The target was a DUF4258 domain-containing protein from Campylobacterota: MREAVYIGNIEWRQHALERMLQRGISRNEVKLAIQNGEILERYESDIPFPGALFFHFFTKTIHVVASFDEEEKRIYIITAYIPNNEYFDDDLKTRRRDEN

The starting design was an antibody Fv: VH: EVKLHQSGAELVNPGASVKISCKAPGYRFPLYYFEWVKQRPGHGLEWIGEIDPGDGETNYNEKFKDKATFTADTSSNTAYMQLSSLTSDDSAVYYCAKNDLLYWGQGTTVTVSS VL: DIELTQSPSSMYASLGERVTITCKASQDVEDYLNWFQQKPGKSPKTLIYHATKLEDGVPSRFSGSGSGQDYSLIISSLEFEDMGIYYCLQSDGLRYTFGGGTKLELK

Here is the predicted structure of the unmutated complex.
Amino acid sequence: MREAVYIGNIEWRQHALERMLQRGISRNEVKLAIQNGEILERYESDIPFPGALFFHFFTKTIHVVASFDEEEKRIYIITAYIPNNEYFDDDLKTRRRDEN
Amino acid sequence: EVKLHQSGAELVNPGASVKISCKAPGYRFPLYYFEWVKQRPGHGLEWIGEIDPGDGETNYNEKFKDKATFTADTSSNTAYMQLSSLTSDDSAVYYCAKNDLLYWGQGTTVTVSS
Amino acid sequence: DIELTQSPSSMYASLGERVTITCKASQDVEDYLNWFQQKPGKSPKTLIYHATKLEDGVPSRFSGSGSGQDYSLIISSLEFEDMGIYYCLQSDGLRYTFGGGTKLELK
């Protein structure tokens, strides 16, 4: 999923680009997260394509959710966001549970 | 096969609010946007908007921004839509969906009494 | 917002007939165009995503074609169970929009 052929074949849907702009996340930051980021979760059973959650820190922490069309060797960007403590623990990697 | 489960039908008074829930099964589709859709009899489908369960950020159809409010609980894979200041025009079937509307809930009928 | 114009708004067809429903977008939607079938009292069911890809469990008599602004849903040989309303959706824009629907009835 990180192969060079996949990275060169990212689909930049207008909807995804507009939502990235709203969050201040660049295409380069997304590419780096997919290339070098830590895979936090795998969604092997996701449809239409299997996917993963990537964590990456450079100047800021981002999460990228992407799916992978193995047949066409293409990456679709599902979402990219700056994680926060409302939904993730202090490491910004582990899903927060409601602890009593 | 894979279905989203929505809360049950609501009969409500004009001016009230209602909150509809939508749960995706298990740990599937955890970070796809939850999408919300309205359908009135004789009117087609209208996209209300979406919420990103990863950070809670919303994107509303301008027509509905003062009507609908979205929230999500990523730990339970559940999203919520609150409709406020209900009028007869809000009587409809409301659907949730995920994965760019590939998977749909069963629908929640809201009836605002006349 | 991106407008989708579906044609026809309704039609009658015979069993075994080839049916074509069209969806024209007000701008290029980059193949982010889905087709749904809705039967009375049921939620919409996805048939086609990304313009041409058949959803799992959908009969192979359904297919999608087109690109850019012009898209079609094709039923190669109509069956009784295919009666219902068909909608297109674009998911390329910031705000998603639906076509007006096509009611398909048996002759």

The site spanned a helical stretch including H15, E18, R19 and R23, strands carrying Y43, L53, V65, I78, T79 and Y81, and loops bearing E11, R13, D46 to P48, and R95. Binder residues are marked HC (heavy chain) or LC (light chain) and numbered sequentially along each chain; unmarked residues belong to the target.

Every structure and outcome here was computed, and no affinity was measured. Each step was built on the incumbent, the best design up to that point, and judged against it.

## Step 1: HC G54F

The modeled complex suggested that HC G54F loosened binding. This CDR-H2 glycine had only grazed Y81, Y87 and F88. Phenylalanine packed against V65, T79 and Y81, but HC Y33 lost its packing on T79, HC D55 on Y81 and HC E57 on R23. The ring probably gained its contacts by displacing its neighbors, and it was not kept.

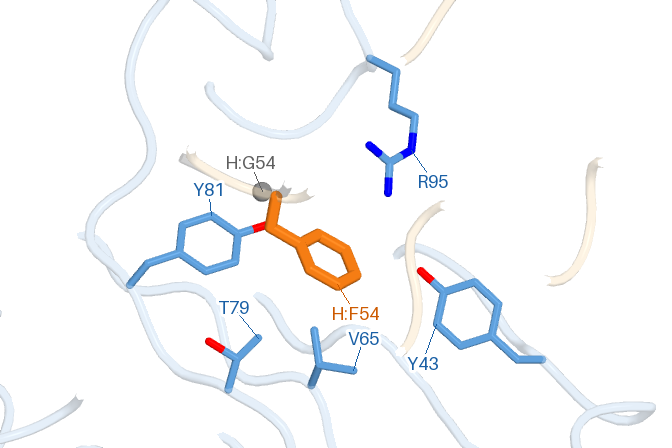
HC G54F near V65, T79 and Y81, with the old side chain gray, the new one orange and target residues blue. Each close-up shows one of several predicted models, with close polar atoms joined by dashes; the discussion ignores those that don't recur across predictions.

## Step 2: LC Y32P

With LC Y32P in place, the binder was predicted to underperform the incumbent by a wide margin. The CDR-L1 tyrosine had hydrogen-bonded to E11 and rested against E11 and R13. The variant could not be placed reliably on the target. Proline has neither the aromatic face nor the hydroxyl, and it may also have distorted the loop.

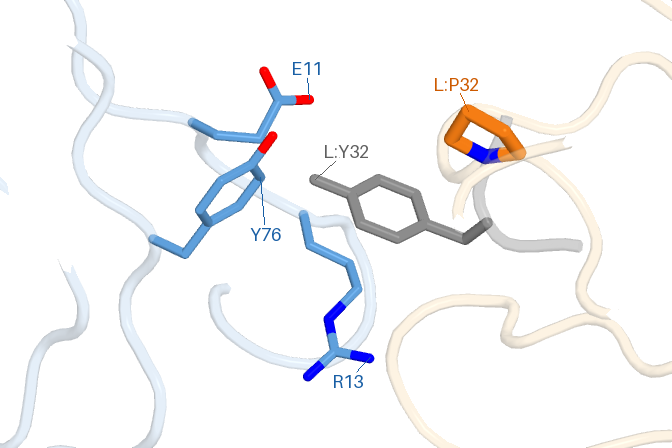
LC Y32P laid onto the earlier design's pose, beside E11, R13 and Y76.

## Step 3: LC Y32W and LC S91N

Following LC Y32W and LC S91N, the complex showed severely impaired predicted binding. Both original residues had engaged R13, the tyrosine by packing and the CDR-L3 serine through a backbone hydrogen bond. No dependable pose emerged. Two larger side chains may have crowded the arginine, though neither mutation could be blamed individually.

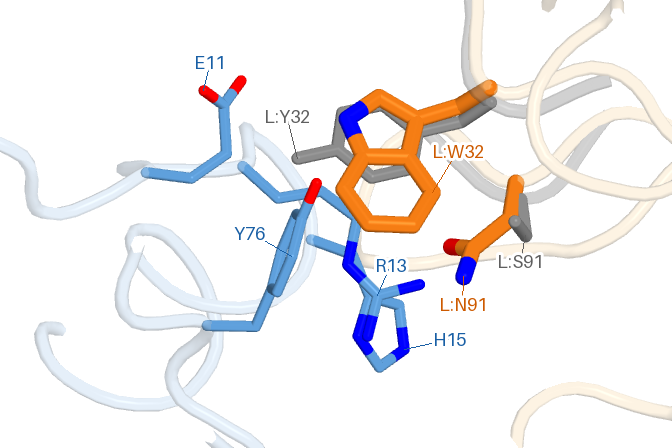
LC Y32W and LC S91N laid onto the earlier design's pose, near E11, R13 and H15.

## Step 4: LC L94W

The computed effect of LC L94W on binding was strongly detrimental. The CDR-L3 leucine had lain against E18 and R19, whose side chains offer nonpolar stems beneath their charged tips. With tryptophan, the binding mode became uncertain, perhaps because the rigid indole was too large for this spot on the helix.

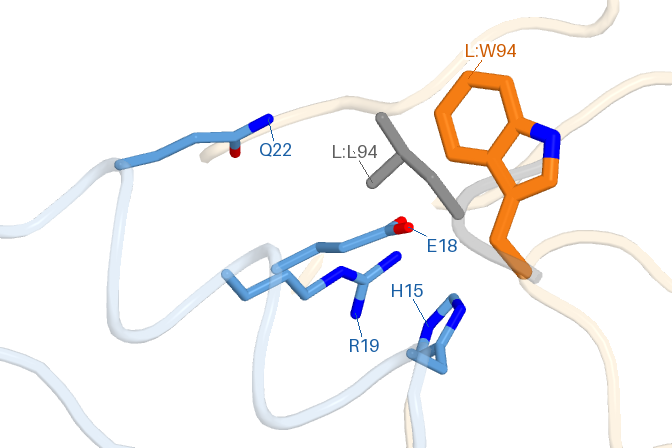
LC L94W beside H15, E18, R19 and Q22.

## Step 5: LC D92Q

With LC D92Q, predicted binding improved. The CDR-L3 aspartate had made a hydrogen bond to the Q14 backbone and a main-chain hydrogen bond with H15. Glutamine preserved both and added packing against Q14. A longer, neutral side chain plausibly covered more surface while avoiding the cost of partly burying a charge. This variant became the incumbent.

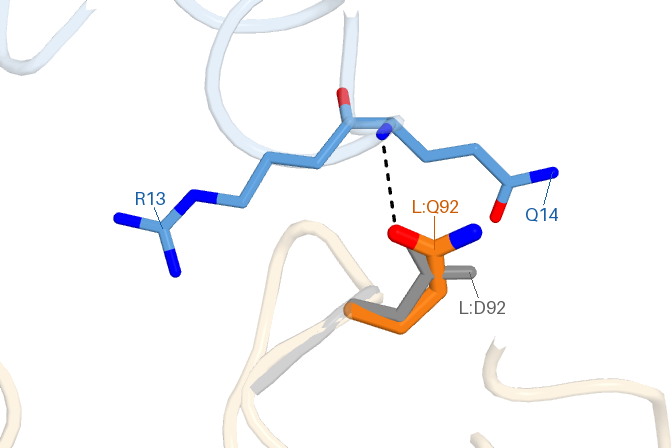
LC D92Q next to R13 and Q14.

## Step 6: HC P30L

HC P30L, compared with the incumbent, was predicted to reduce affinity sharply. The CDR-H1 proline had packed against R95, whereas the leucine variant settled into no trustworthy pose. A branched hydrophobic side chain may have fitted poorly there, but the contacts did not establish a cause.

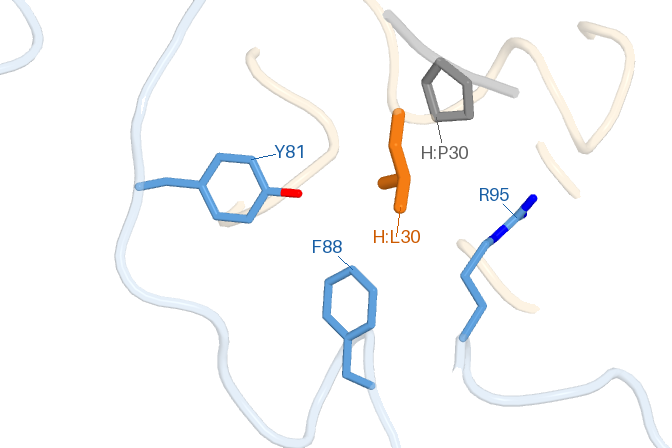
HC P30L near Y81, F88 and R95.

## Step 7: HC Y32F

The modeled complex suggested that HC Y32F left binding essentially unchanged. Phenylalanine retained this CDR-H1 position's packing on I78 and also touched D46, while LC K53 gained a salt bridge with D69. The ring seemed to matter more than the hydroxyl. With no clear gain, the tyrosine stayed.

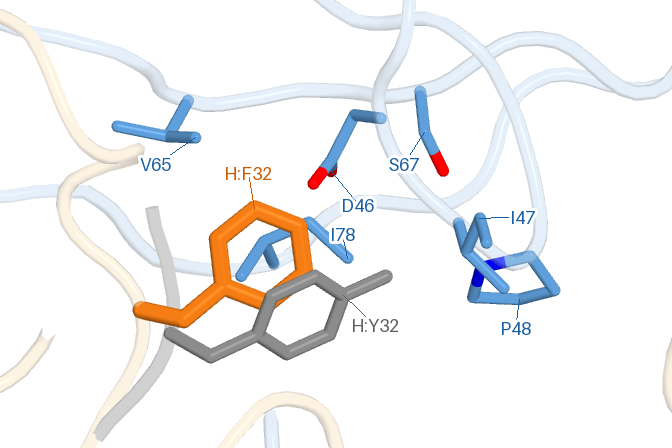
HC Y32F among D46, I47, V65 and I78.

## Step 8: HC E50W and HC D52H

With HC E50W and HC D52H in place, the binder was predicted to fall far short of the incumbent. In CDR-H2, HC E50 had formed a salt bridge with R19 and a hydrogen bond with H15. HC D52 had paired with R23 and hydrogen-bonded to T79, packing on both. The variant gave no convincing pose. Replacing two acids with rings opposite two arginines probably spoiled both charge pairing and fit, though each mutation's share was unknown.

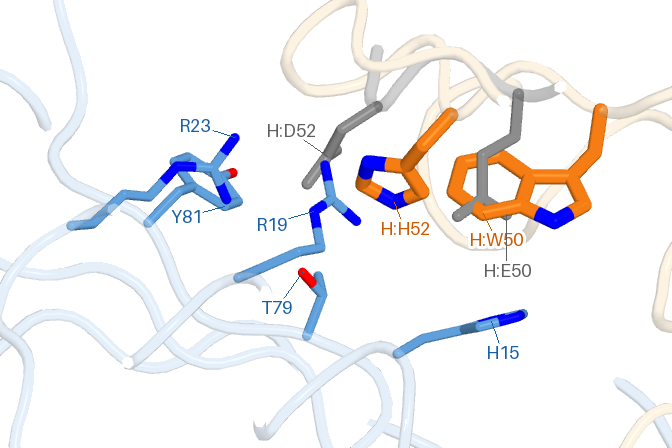
HC E50W and HC D52H facing H15, R19, R23 and T79.

## Step 9: HC P30N and LC Q92Y

Following HC P30N and LC Q92Y, the modeled complex showed improved binding. Where proline had touched R95, asparagine packed on Y43 and D46 and hydrogen-bonded to D46, a natural partner for its amide. The tyrosine gave up glutamine's hydrogen bond to the Q14 backbone but kept the Q14 packing and the main-chain bond with H15. Either mutation or both could have supplied the gain, and the pair passed into the new incumbent.

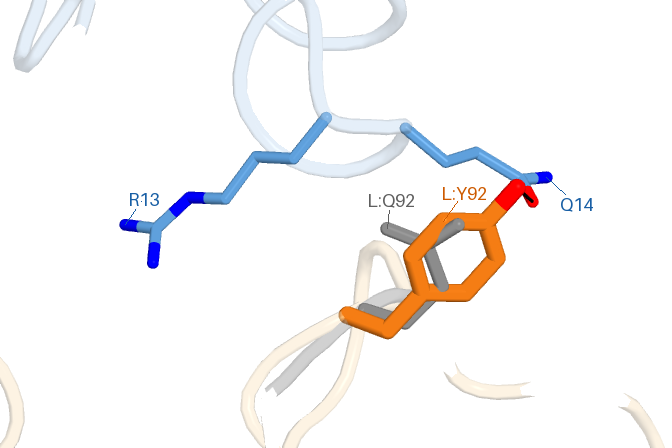
LC Q92Y beside R13 and Q14.

## Step 10: LC G93A

The predicted effect of LC G93A on binding was highly detrimental. The CDR-L3 glycine had scarcely met H15. Alanine packed on Q14, and LC L94 reached H15, but HC D52 lost its packing on T79. The hydrogen bonds from the HC T58 backbone to R19 and from LC Y32 to E11 also disappeared. Losses across both chains suggested that one methyl group had shifted how the Fv sat.

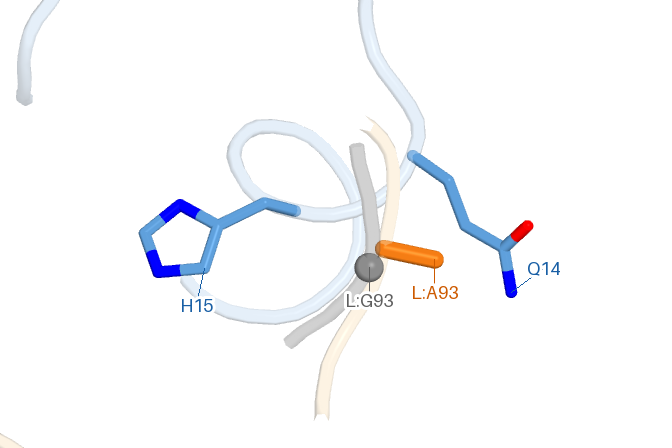
LC G93A next to Q14 and H15.

## Step 11: HC F29Y

With HC F29Y, computed binding improved. The CDR-H1 phenylalanine had engaged R95 through a backbone hydrogen bond; tyrosine packed against it instead, and LC Y92 gained packing on R13. Tyrosine rings suit arginine's flat, charged group, which may explain the benefit, although the distant contact could also have contributed. This design became the incumbent.

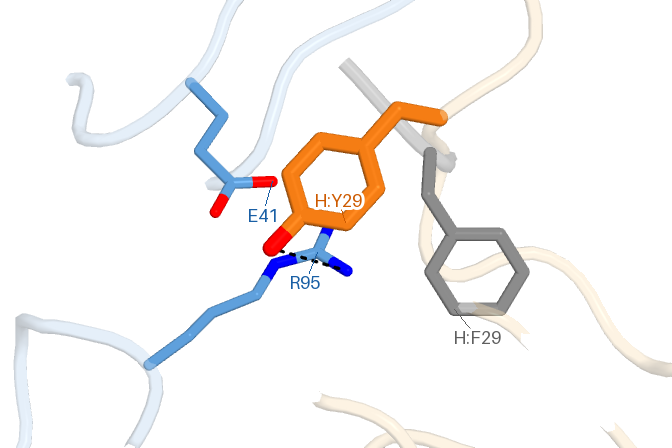
HC F29Y near E41 and R95.

## Step 12: LC G93A with HC Y29 present

LC G93A, compared with the new incumbent, was predicted to reduce affinity greatly. The glycine had only brushed Q14 and H15. As before, alanine packed on Q14, LC L94 gained H15 and HC D52 lost packing on T79. This time HC Y32 also left Y43, and the HC E57 backbone lost its hydrogen bond to R19. The repeat suggested that the loop needed glycine's small size or backbone freedom.

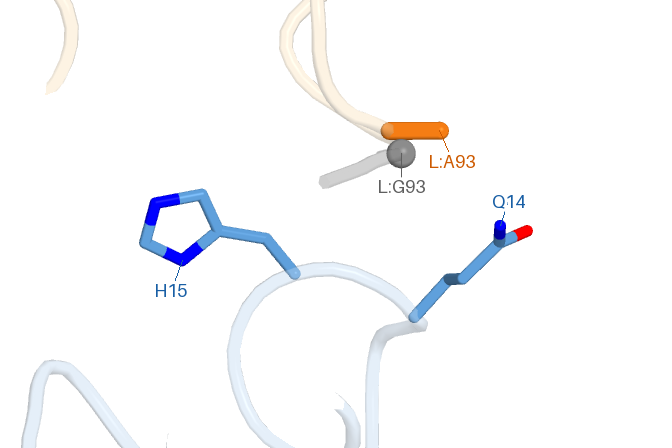
LC G93A beside Q14 and H15.

## Step 13: HC E57L

The modeled complex suggested that HC E57L made little difference to binding. The CDR-H2 glutamate had packed on R23 and bonded to R19 through its backbone. Leucine lost that bond but packed on both arginines, and HC N59 gained contact with R19. The glutamate had formed no salt bridge, so its charge was probably dispensable. The incumbent stood.

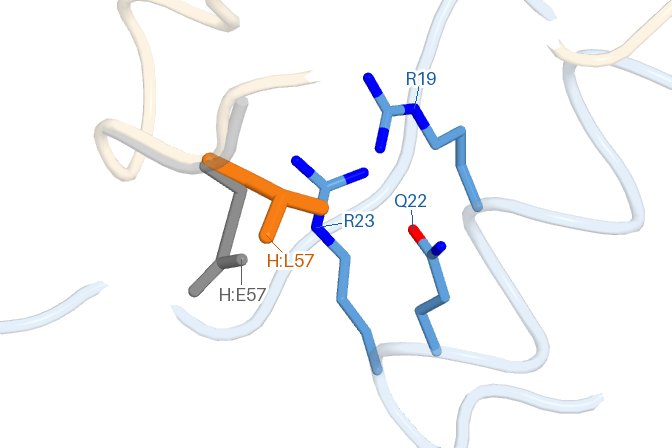
HC E57L alongside R19, Q22 and R23.

## Step 14: HC G54A and HC N99K

With HC G54A and HC N99K in place, the binder was predicted to do far worse than the incumbent. Alanine packed on Y81, which glycine had merely skimmed. The CDR-H3 lysine kept asparagine's hydrogen bond to the I47 backbone and added a salt bridge with D46. Other gains included an HC Y32 hydrogen bond to D46 and an HC E50 salt bridge with R19. However, HC N30 lost its D46 hydrogen bond, and both it and HC Y32 came off Y43. The new charge pairs apparently did not make up for unseating CDR-H1.

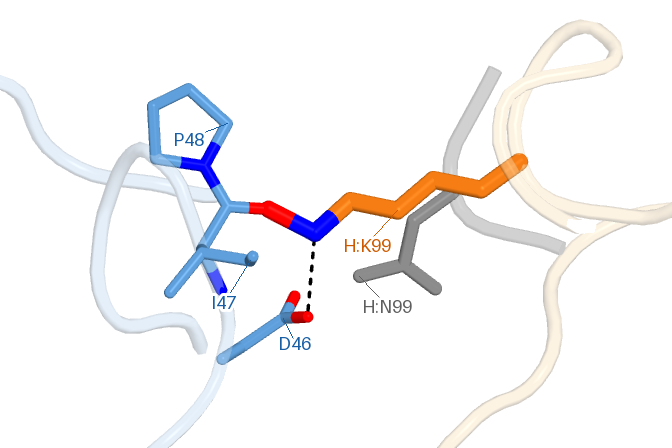
HC N99K near D46, I47 and P48.

## Step 15: HC N99K

Following HC N99K alone, the complex showed impaired predicted binding. Lysine again held the I47 backbone, now without a salt bridge. HC N59 gained packing on R19, but HC Y32 lost V65, HC L102 lost P48, and HC Y103 lost its hydrogen bond to the I47 backbone. The long side chain probably disturbed the fit around this target loop. The drop was smaller than in step 14, implying that HC G54A had added harm there.

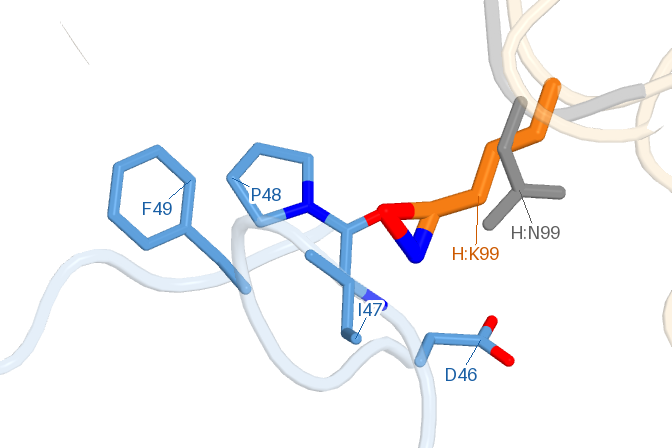
HC N99K beside D46, I47, P48 and F49.

## The final design

The best design overall came from step 11: VH: EVKLHQSGAELVNPGASVKISCKAPGYRYNLYYFEWVKQRPGHGLEWIGEIDPGDGETNYNEKFKDKATFTADTSSNTAYMQLSSLTSDDSAVYYCAKNDLLYWGQGTTVTVSS VL: DIELTQSPSSMYASLGERVTITCKASQDVEDYLNWFQQKPGKSPKTLIYHATKLEDGVPSRFSGSGSGQDYSLIISSLEFEDMGIYYCLQSYGLRYTFGGGTKLELK

It differed from the start by HC F29Y, HC P30N and LC D92Y. Its modeled interface was confident, and its predicted binding was far better than the starting design's.

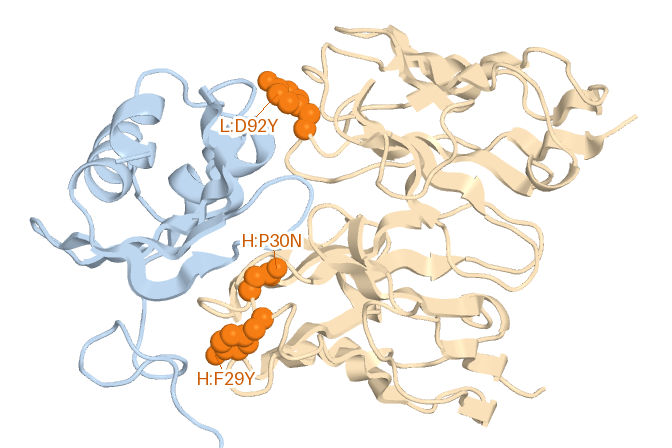
The whole final complex, with the target pale blue, the binder pale orange and side chains that differ from the start as orange spheres.

## What the target wants

The predictions favored acids and aromatics around the target's arginines. HC D52 and HC D55 paired with R23, while HC Y33 hydrogen-bonded to R19 and T79, and HC E50 to H15. R13 was held by HC D100, LC Y32, the LC S91 backbone and LC Y96, and R95 suited tyrosine at HC 29.

They also favored a neutral residue able to cover Q14 at LC 92, leucine over tryptophan at LC 94, and an aromatic ring against I78 at HC 32. Near D46 and I47, compact amides fitted at HC 30 and HC 99, although HC N30 was never introduced alone. HC 57 accepted either glutamate or leucine.

The models argued against enlarging the glycines at HC 54 and LC 93, replacing the HC E50 and HC D52 pair with rings, or placing proline at LC 32, leucine at HC 30 or lysine at HC 99. A new local contact tended not to pay when it cost established contacts elsewhere.